# Antibody Fv variants against an Actinomycetes Asp23 family protein

The target is an Asp23 family protein (cell envelope-related function) from Actinomycetes.

Target sequence: MNSGNADDLRGAHAERIAEAVLGHPCVVRLDGGEHGTVATYLPGRRVTGVRVDPDGVGTAEVCVVLRLLRPVPELVDEIRAGLREVVGDSPVDVTVADVLTPDEPEEPPRTAGDRGELTE

Starting Fv, with heavy (H:) and light (L:) chains each numbered sequentially: VH: QVQLVQSGAEVKKPGASVKVSCKGSGYISTISRIHWVRQAPGQRLEWIGEILASDGDTKYNQKFKGRVTLTVDISASTAYMELSSLRSEDTAVYYCARRSEGGGRLLGIWGQGTLVTVSS VL: DVVMTQSPLSLPVTPGEPASISCRSSQSFPSPPSSLFLNWYLQKPGQSPQLLIYGLSIRFSGVPDRFSGSGSGTDFTLKISRVEAEDVGVYYCMQVFQRPYTFGQGTKVEIK

Here is the predicted structure of the unmutated complex.
């Protein structure tokens, strides 16, 4: 039970959403979206790939990279079903930022100089 | 890069308690679910339980009900497993583990193990 | 509890030859995504378990493509297309469909 400020509650909620989404085997990773805008920004940190409204209510957004073992609409429906434990009947927008083929490696090739997502 | 480093071997008498620590180097994410698994000599791996770091939510294998407590100190990046009322059959190597990158319910990162010996 | 049963329990192999390990669950996993909640681990002598396959068939990062997983219903298989000396150890299947999560007995793979 956390009686802290609104950022603590919003952060905990965003983190529970992220964990639930990552529980699906075909989710390769959470992603910040085409413009890097899908995230929950908190003091000193962020939850990439999950956006929760500032007041902690309303539509949440998740953005994922999927492994195409089955059709995208089926995978998205399964992700939404898994999120019911966390968000109940509240709507969640699911954005698919990219897909990998079934055999494609999980990690993209390493690139020199990219510090933003690979370091703290 | 995440590593899990566990506390050292323990020798205990029946009826005592043991508390094993599991410290994450680099990053123990607040969205991490830390699992505990044990392996008695010559036996299969046995799941003990899990804890979500962000809110302390726990799930326990009913076999250990009332004897096991899982906790996380986020500021110390350390998870703990305490097992009470020790018996000789609790002699085992105890592992902490967490998910790595990728989807699903997987344990990609494991601690080195902590041998707990319960001898009369 | 879901009981996972592996066979064989001991598997002597010759390097370069294929190997196959079977895992059977005591109850059927339902349709996806639940049917994908099967993992395989290798525990080399003196080491912690290491993840090989998750999500039934997805190779973990860094795992060679000679390892493959498959199955459905109650029957699951790990295949090693060409066994190498570094592949010795005990292989475990693990169900993560429902708590408590459970492992098979292990299959000890060793060079004959």
């Amino acid at each position: 039970m956390n009686s802290g400020n609104a950022d603590d509650l919003r952060g905990a909620h965003a983190e529970r959403i992220a964990e639930a989404v990552l529980g699906h085997p075909c989710v390769v990773r959470l992603d910040g979206g085409e413009h890097g805008t899908v995230a929950t920004y908190l003091p000193g940190r962020r939850v990439t790939g999950v956006r929760v409204d500032p007041d902690g209510v309303g539509t949440a957004e998740v953005c994922v990279v999927l492994r195409l073992l089955r059709p995208v609409p089926e995978l998205v429906d399964e992700i939404r079903a898994g999120l019911r434990e966390v968000v109940g009947d509240s709507p969640v927008d699911v954005t698919v930022a990219d897909v990998l083929t079934p055999d494609e490696p999980e990690e993209p090739p390493r690139t020199a100089g990219d510090r933003g997502e690979l370091t703290e | 890069q995440v590593q899990l480093v566990q506390s050292g071997a323990e020798v205990k008498k029946p009826g005592a308690s043991v508390k094993v620590s599991c410290k994450g180097s680099g990053y123990i994410s607040t969205i991490s679910r830390i699992h505990w698994v044990r392996q008695a000599p010559g036996q299969r791996l046995e799941w003990i339980g899990e804890i979500l770091a962000s809110d302390g939510d726990t799930k326990y294998n009913q076999k250990f009900k009332g004897r096991v407590t899982l906790t996380v100190d986020i500021s110390a990046s350390t998870a703990y497993m305490e097992l009470s009322s020790l018996r000789s059959e609790d002699t085992a190597v105890y592992y902490c583990a967490r998910r790595s990158e990728g989807g699903g319910r997987l344990l990609g990162i494991w601690g080195q193990g902590t041998l707990v010996t319960v001898s009369s | 509890d879901v009981v996972m049963t592996q066979s064989p329990l001991s598997l002597p192999v010759t390097p370069g030859e294929p190997a196959s390990i079977s895992c059977r669950s005591s109850q059927s996993f339902p349709s996806p995504p639940s049917s994908l909640f099967l993992n395989w681990y290798l525990q080399k002598p003196g080491q912690s378990p290491q993840l090989l396959i998750y999500g039934l068939s997805i190779r973990f990062s860094g795992v060679p493509d000679r390892f493959s997983g498959s199955g459905s219903g109650t029957d699951f298989t790990l295949k090693i297309s060409r066994v190498e000396a570094e592949d010795v150890g005990v292989y475990y299947c693990m169900q993560v469909f429902q708590r408590p999560y459970t492992f098979g007995q292990g299959t000890k793979v060793e060079i004959k």

All structures and binding effects described here are computed predictions, not measurements.

## Variant 1: H:L52V

The edit shortens H:Leu52 in CDR-H2, which grazes target Arg16 and Glu19. The variant scores far below the starting design, which remains the current lead. No reliable pose emerges. Valine is shorter and branches closer to the backbone, so it may cover the target helix less well or disturb the antibody loop.

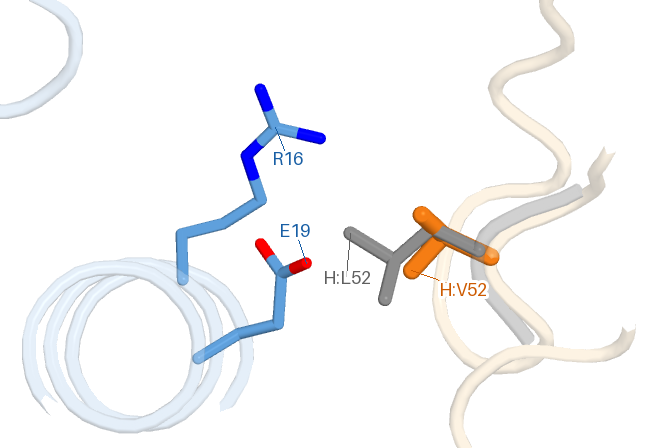
H:L52V laid onto the starting pose, with the old side chain in gray, the new one in orange, and target Arg16 and Glu19 in blue. Throughout, dashed lines are the polar contacts of just the one model drawn; the text counts only contacts that most of the models share.

## Variant 2: H:T30R

Arginine replaces H:Thr30, a CDR-H1 residue that hydrogen-bonds to target Glu15. Scoring above the starting design, this variant becomes the current lead.

H:Arg30 forms a salt bridge with Glu15 and rests against that residue and target Arg45 and Leu118. The charge pair probably outweighs any repulsion from nearby Arg45. Elsewhere, H:Ile31 meets target Ala18, H:Arg105 takes over from L:Tyr54 as the partner of target Glu106, and H:Gly104 loses its backbone hydrogen bond to target His24.

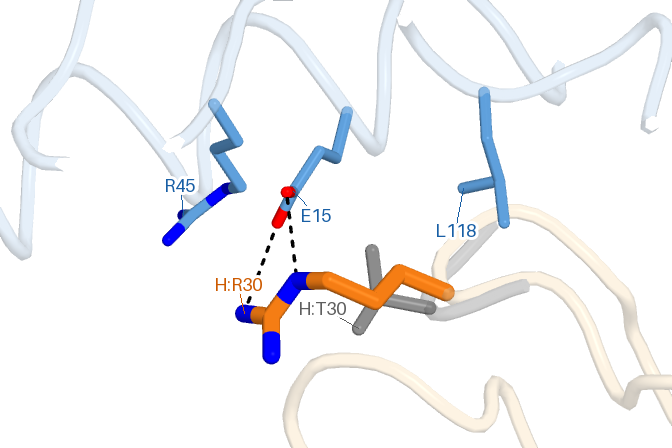
H:T30R with target Glu15, Arg45 and Leu118.

## Variant 3: H:G104A

This edit adds a methyl group to H:Gly104 in CDR-H3, whose backbone hydrogen-bonds to that of target Leu22. The result scores below the current lead and is not kept. H:Ala104 lacks the bond and only brushes the target from Leu22 to Pro25. The close backbone approach probably depends on glycine's small size or conformational freedom.

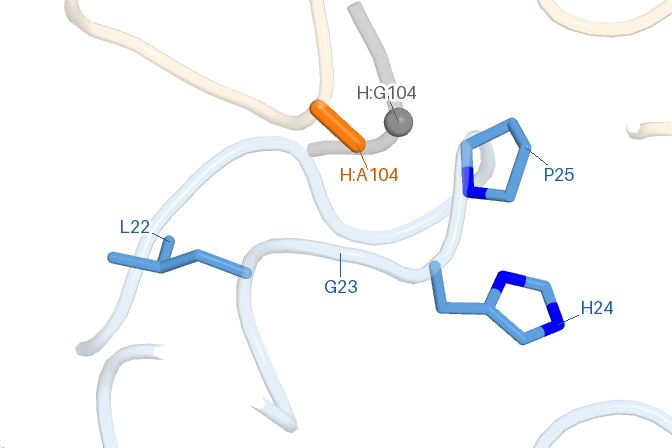
H:G104A beside target Leu22, Gly23, His24 and Pro25.

## Variant 4: H:R30T/H:G103M

H:Arg30, the salt-bridge partner of target Glu15, reverts to threonine, while methionine replaces H:Gly103, which bonds backbone to backbone with target Val27. The pair scores far below the current lead and is discarded.

The complex cannot be modelled with confidence. Because this variant differs from the starting design only at H:Met103, that residue is the likely cause of the lost pose. A long side chain may not fit where CDR-H3 meets the target backbone.

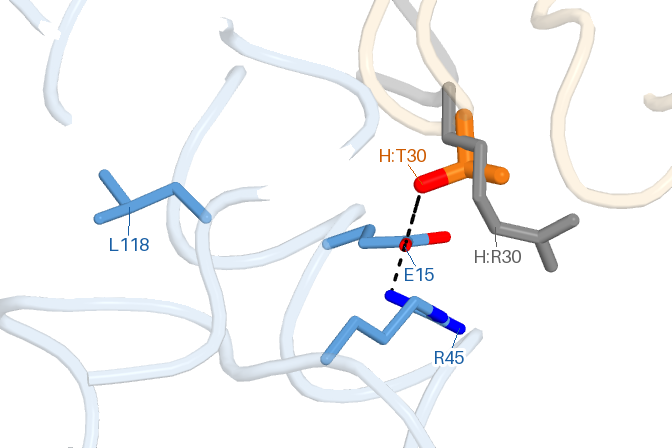
The H:R30T edit with target Glu15, Arg45 and Leu118.

## Variant 5: H:R30Y

Tyrosine takes the place of H:Arg30, which contacts target Glu15, Arg45 and Leu118. The variant scores below the current lead, so arginine stays.

H:Tyr30 lies against Arg45 but makes no salt bridge to Glu15. Hydrogen bonds to target Leu22, His24 and Glu106 return elsewhere, while H:Arg105 loses its salt bridge to Glu106. Aromatic packing appears to be an inadequate substitute for the charge pair at Glu15.

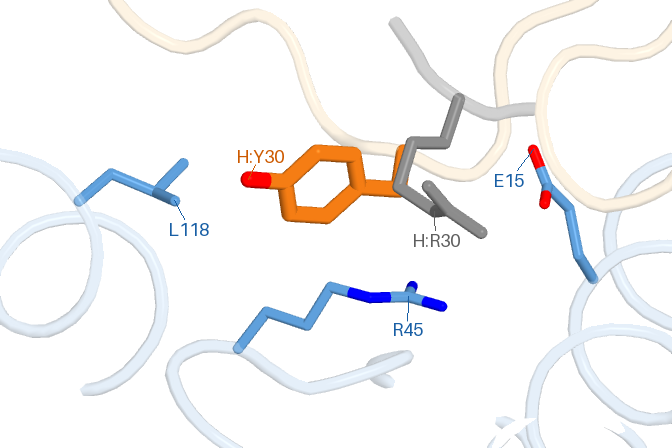
H:R30Y near target Glu15, Arg45 and Leu118.

## Variant 6: H:R30F/H:D55R

Both edits alter salt-bridging residues: H:Arg30 pairs with target Glu15, and H:Asp55 in CDR-H2 with target Arg16. Together they score far below the current lead, and neither is retained.

There is no dependable pose to inspect. Phenylalanine cannot pair with a carboxylate as arginine does, and H:Arg55 would put a positive charge near Arg16. Either could hurt, but their shares cannot be separated.

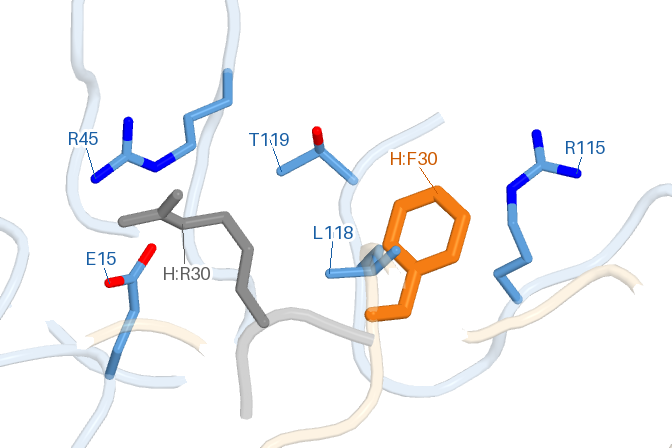
H:R30F laid onto the earlier design's pose, with target Glu15, Arg45, Arg115, Leu118 and Thr119.

## Variant 7: H:R33N/L:Y54V

Asparagine replaces H:Arg33 in CDR-H1, which forms a salt bridge with target Glu19, and valine replaces the framework residue L:Tyr54, which lies against target Pro25. The variant scores about level with the current lead and is not adopted.

H:Asn33 hardly reaches Glu19, but H:Arg99 picks up the salt bridge, and H:Ser54 gains a hydrogen bond to target Glu15. L:Val54 preserves the nonpolar contact with Pro25. These compensations may explain the even result.

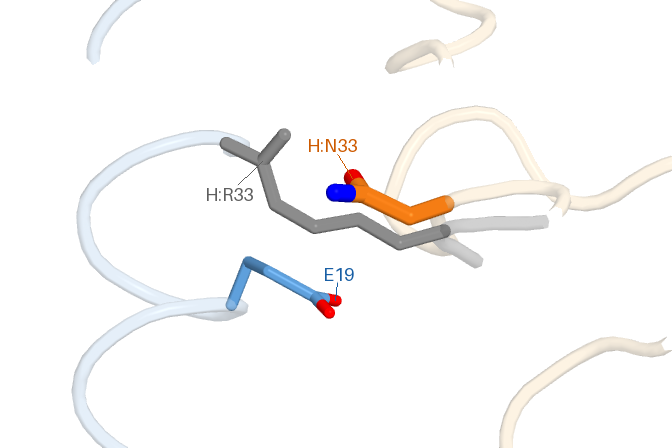
The H:R33N edit with target Glu19.

## Variant 8: H:G103I/H:R105H

Both edits fall in CDR-H3, where H:Gly103 bonds to the backbone of target Val27 and H:Arg105 pairs with target Glu106. This combination scores far below the current lead and is set aside.

H:Ile103 touches Glu106 instead of bonding to Val27, while H:His105 lacks the salt bridge and only skims target Gly23. The intervening H:Gly104 also loses its bond to target Leu22. The edits likely displace the loop from the target backbone, though neither is tested alone.

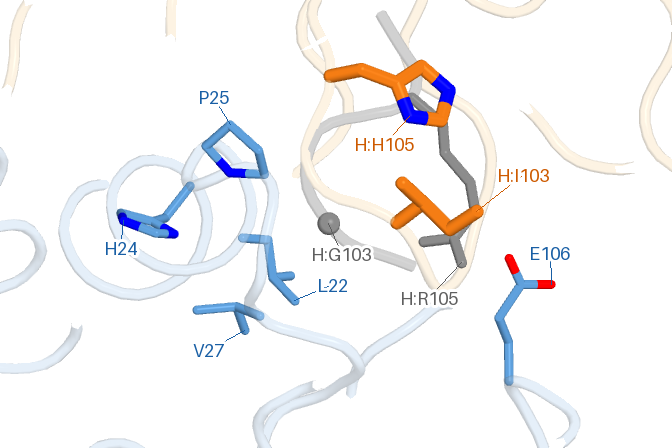
H:G103I/H:R105H with target Leu22, His24, Pro25, Val27 and Glu106.

## Variant 9: H:K59R/H:G104A

H:Lys59 in CDR-H2, in marginal contact with target Glu85, becomes arginine, and H:Gly104, bonded to the backbone of target Leu22, becomes alanine. The current lead stays, as the variant scores far below it.

No trustworthy pose is found. H:G104A alone is less damaging in variant 3, which suggests that H:K59R adds a penalty in this background despite conserving charge. The contacts do not show why.

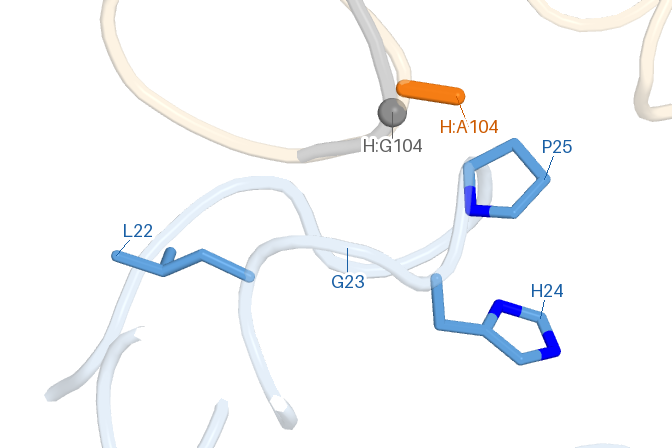
The H:G104A edit with target Leu22, Gly23, His24 and Pro25.

## Variant 10: H:R30L

Leucine is substituted for H:Arg30, which pairs with target Glu15 and touches target Arg45 and Leu118. It scores below the current lead and is not carried forward.

The pose shifts, and H:Leu30 makes no lasting contact with the target. Among other changes, H:Ser54 gains a hydrogen bond to Glu15, while H:Leu52 loses its packing against target Glu19. Threonine, tyrosine and leucine all trail arginine, which suggests that this position benefits from a long, positively charged side chain.

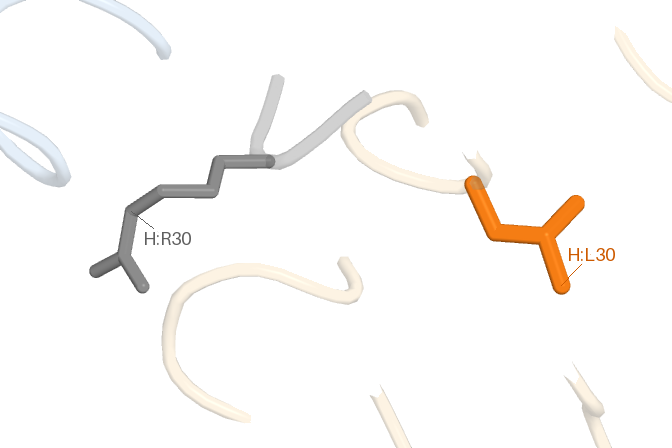
H:R30L with the old binder laid onto the new pose and no target residue close enough to draw.

## Variant 11: H:K59E/L:G55L

One edit reverses the charge of H:Lys59, which lightly touches target Glu85, and the other enlarges L:Gly55 in CDR-L2, which just reaches target Pro25. The variant scores far below the current lead and is dropped.

Its placement on the target is uncertain. Repulsion between H:Glu59 and Glu85 is plausible, as is crowding by L:Leu55 near Pro25, but neither effect is isolated.

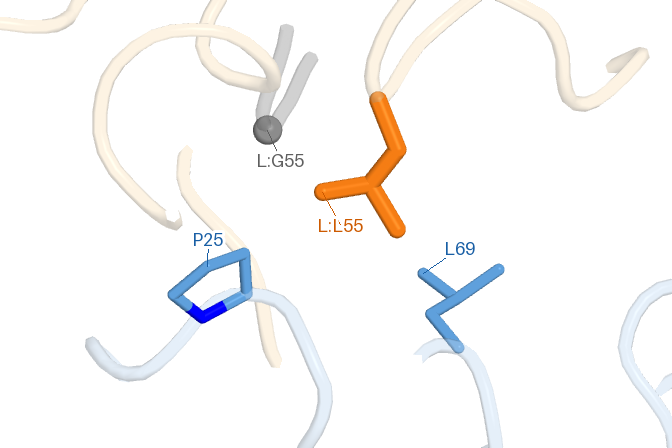
The L:G55L edit with target Pro25 and Leu69.

## Variant 12: H:S32L/H:L106Y

Larger side chains replace H:Ser32 in CDR-H1 and H:Leu106 in CDR-H3, neither of which consistently touches the target. The pair scores above the current lead and succeeds it, with both edits joining H:T30R.

The new residues also lack persistent target contacts. H:Gly104 regains its backbone bond to target His24, while H:Arg30 leaves target Leu118 and H:Arg105 loses its salt bridge to target Glu106. These changes do not clearly explain the gain, since the His24 bond also returns in variants 5 and 10. One or both edits may act indirectly by shaping the loops.

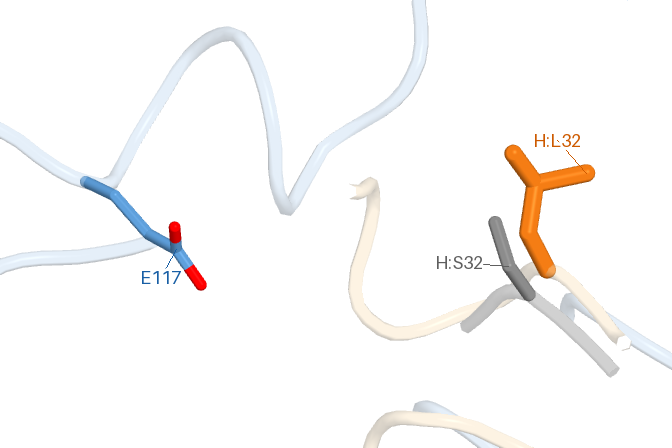
The H:S32L edit with target Glu117.

## Variant 13: L:P33F

Phenylalanine replaces L:Pro33, a CDR-L1 residue resting on target Glu78. The variant scores on a par with the current lead, and proline is retained. L:Phe33 keeps the Glu78 contact and also reaches target His24, but neighboring L:Pro32 loses its packing against target Arg70. The gain and loss may roughly cancel.

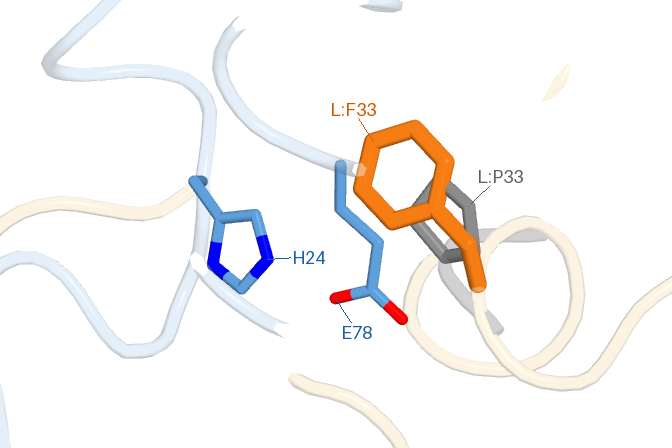
L:P33F with target His24 and Glu78.

## Variant 14: H:S29L

H:Ser29 in CDR-H1, which has only a glancing contact with target Asp114, becomes leucine. With the variant scoring about the same, the current lead is unchanged. H:Leu29 makes a similarly faint contact with target Glu117, so the added nonpolar surface probably finds little to bury itself against.

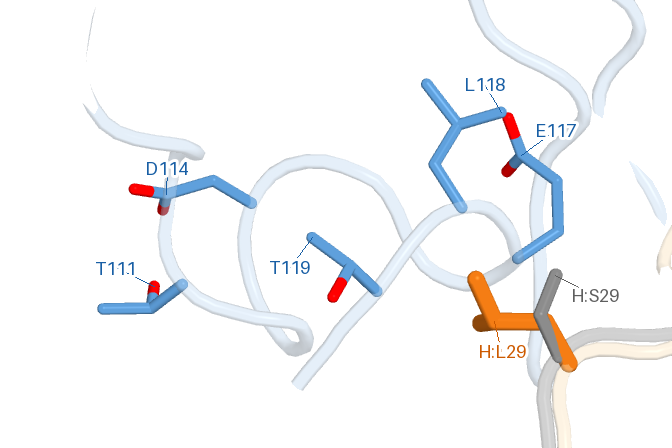
H:S29L with target Thr111, Asp114, Glu117, Leu118 and Thr119.

## Variant 15: H:L52F

The edit puts an aromatic ring in place of H:Leu52, which in the current lead lies against target Glu19. This variant scores above the current lead and replaces it.

H:Phe52 spans target Glu15, Arg16 and Glu19, and nearby H:Ser54 gains a hydrogen bond to Glu15. The ring probably covers the nonpolar stems of these charged side chains while leaving their tips free to pair. That reading fits the order at this position, with phenylalanine above leucine and valine far below leucine.

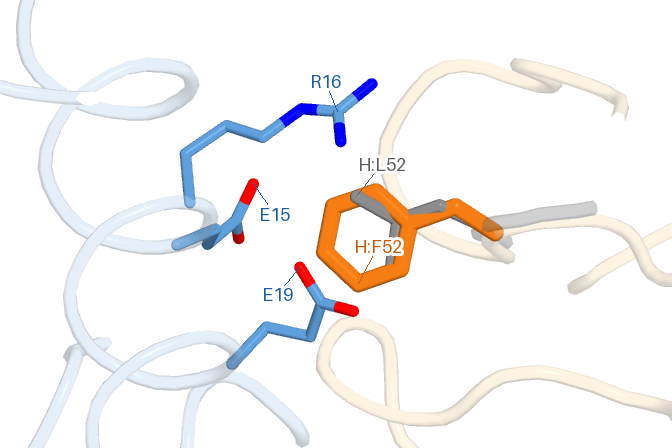
H:L52F with target Glu15, Arg16 and Glu19.

## Final design and target preferences

Variant 15 is the best design overall. It carries H:T30R/H:S32L/H:L52F/H:L106Y, scores far above the starting design and has a confidently predicted interface.

Final sequence: VH: QVQLVQSGAEVKKPGASVKVSCKGSGYISRILRIHWVRQAPGQRLEWIGEIFASDGDTKYNQKFKGRVTLTVDISASTAYMELSSLRSEDTAVYYCARRSEGGGRYLGIWGQGTLVTVSS VL: DVVMTQSPLSLPVTPGEPASISCRSSQSFPSPPSSLFLNWYLQKPGQSPQLLIYGLSIRFSGVPDRFSGSGSGTDFTLKISRVEAEDVGVYYCMQVFQRPYTFGQGTKVEIK

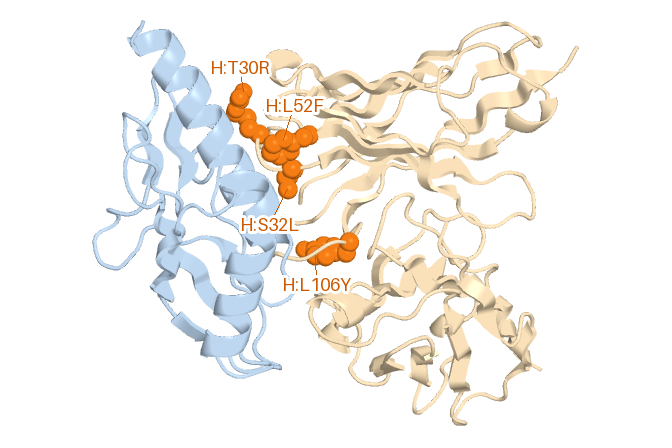
The whole final complex, with the target in pale blue, the binder in pale orange and side chains that differ from the start as orange spheres.

Along the target helix bearing Glu15, Arg16 and Glu19, the predictions favor complementary charges around a broad aromatic side chain. H:Arg30 pairs with Glu15, H:Asp55 and H:Asp57 with Arg16, and H:Arg33 with Glu19, although H:Arg99 appears able to assume that last role. H:Phe52 lies across this charged face, and H:Ile31 adds nonpolar contact with target Ala18 and Leu22.

Where the helix ends, the predictions favor glycine in CDR-H3: H:Gly103 bonds to the backbone of target Val27 and Val28, and H:Gly104 to that of Leu22. The light chain covers target Pro25 with the nonpolar L:Leu36 and L:Ile58, and meets the acidic target residues Asp103 and Glu106 with L:Arg59 and L:Tyr54, respectively. H:Leu32 and H:Tyr106 are favored as a pair without steady target contact, whereas extra bulk at H:Ser29 or L:Pro33 brings no clear benefit.

For predicted binding, the changes to avoid are adding side chains at H:Gly103 or H:Gly104, replacing H:Arg30 with an uncharged residue, and shrinking H:Phe52 to valine. Charge reversal at H:Asp55, substitution of H:Lys59 or H:Arg105, and bulk at L:Gly55 also warrant caution, though that evidence comes only from combined edits.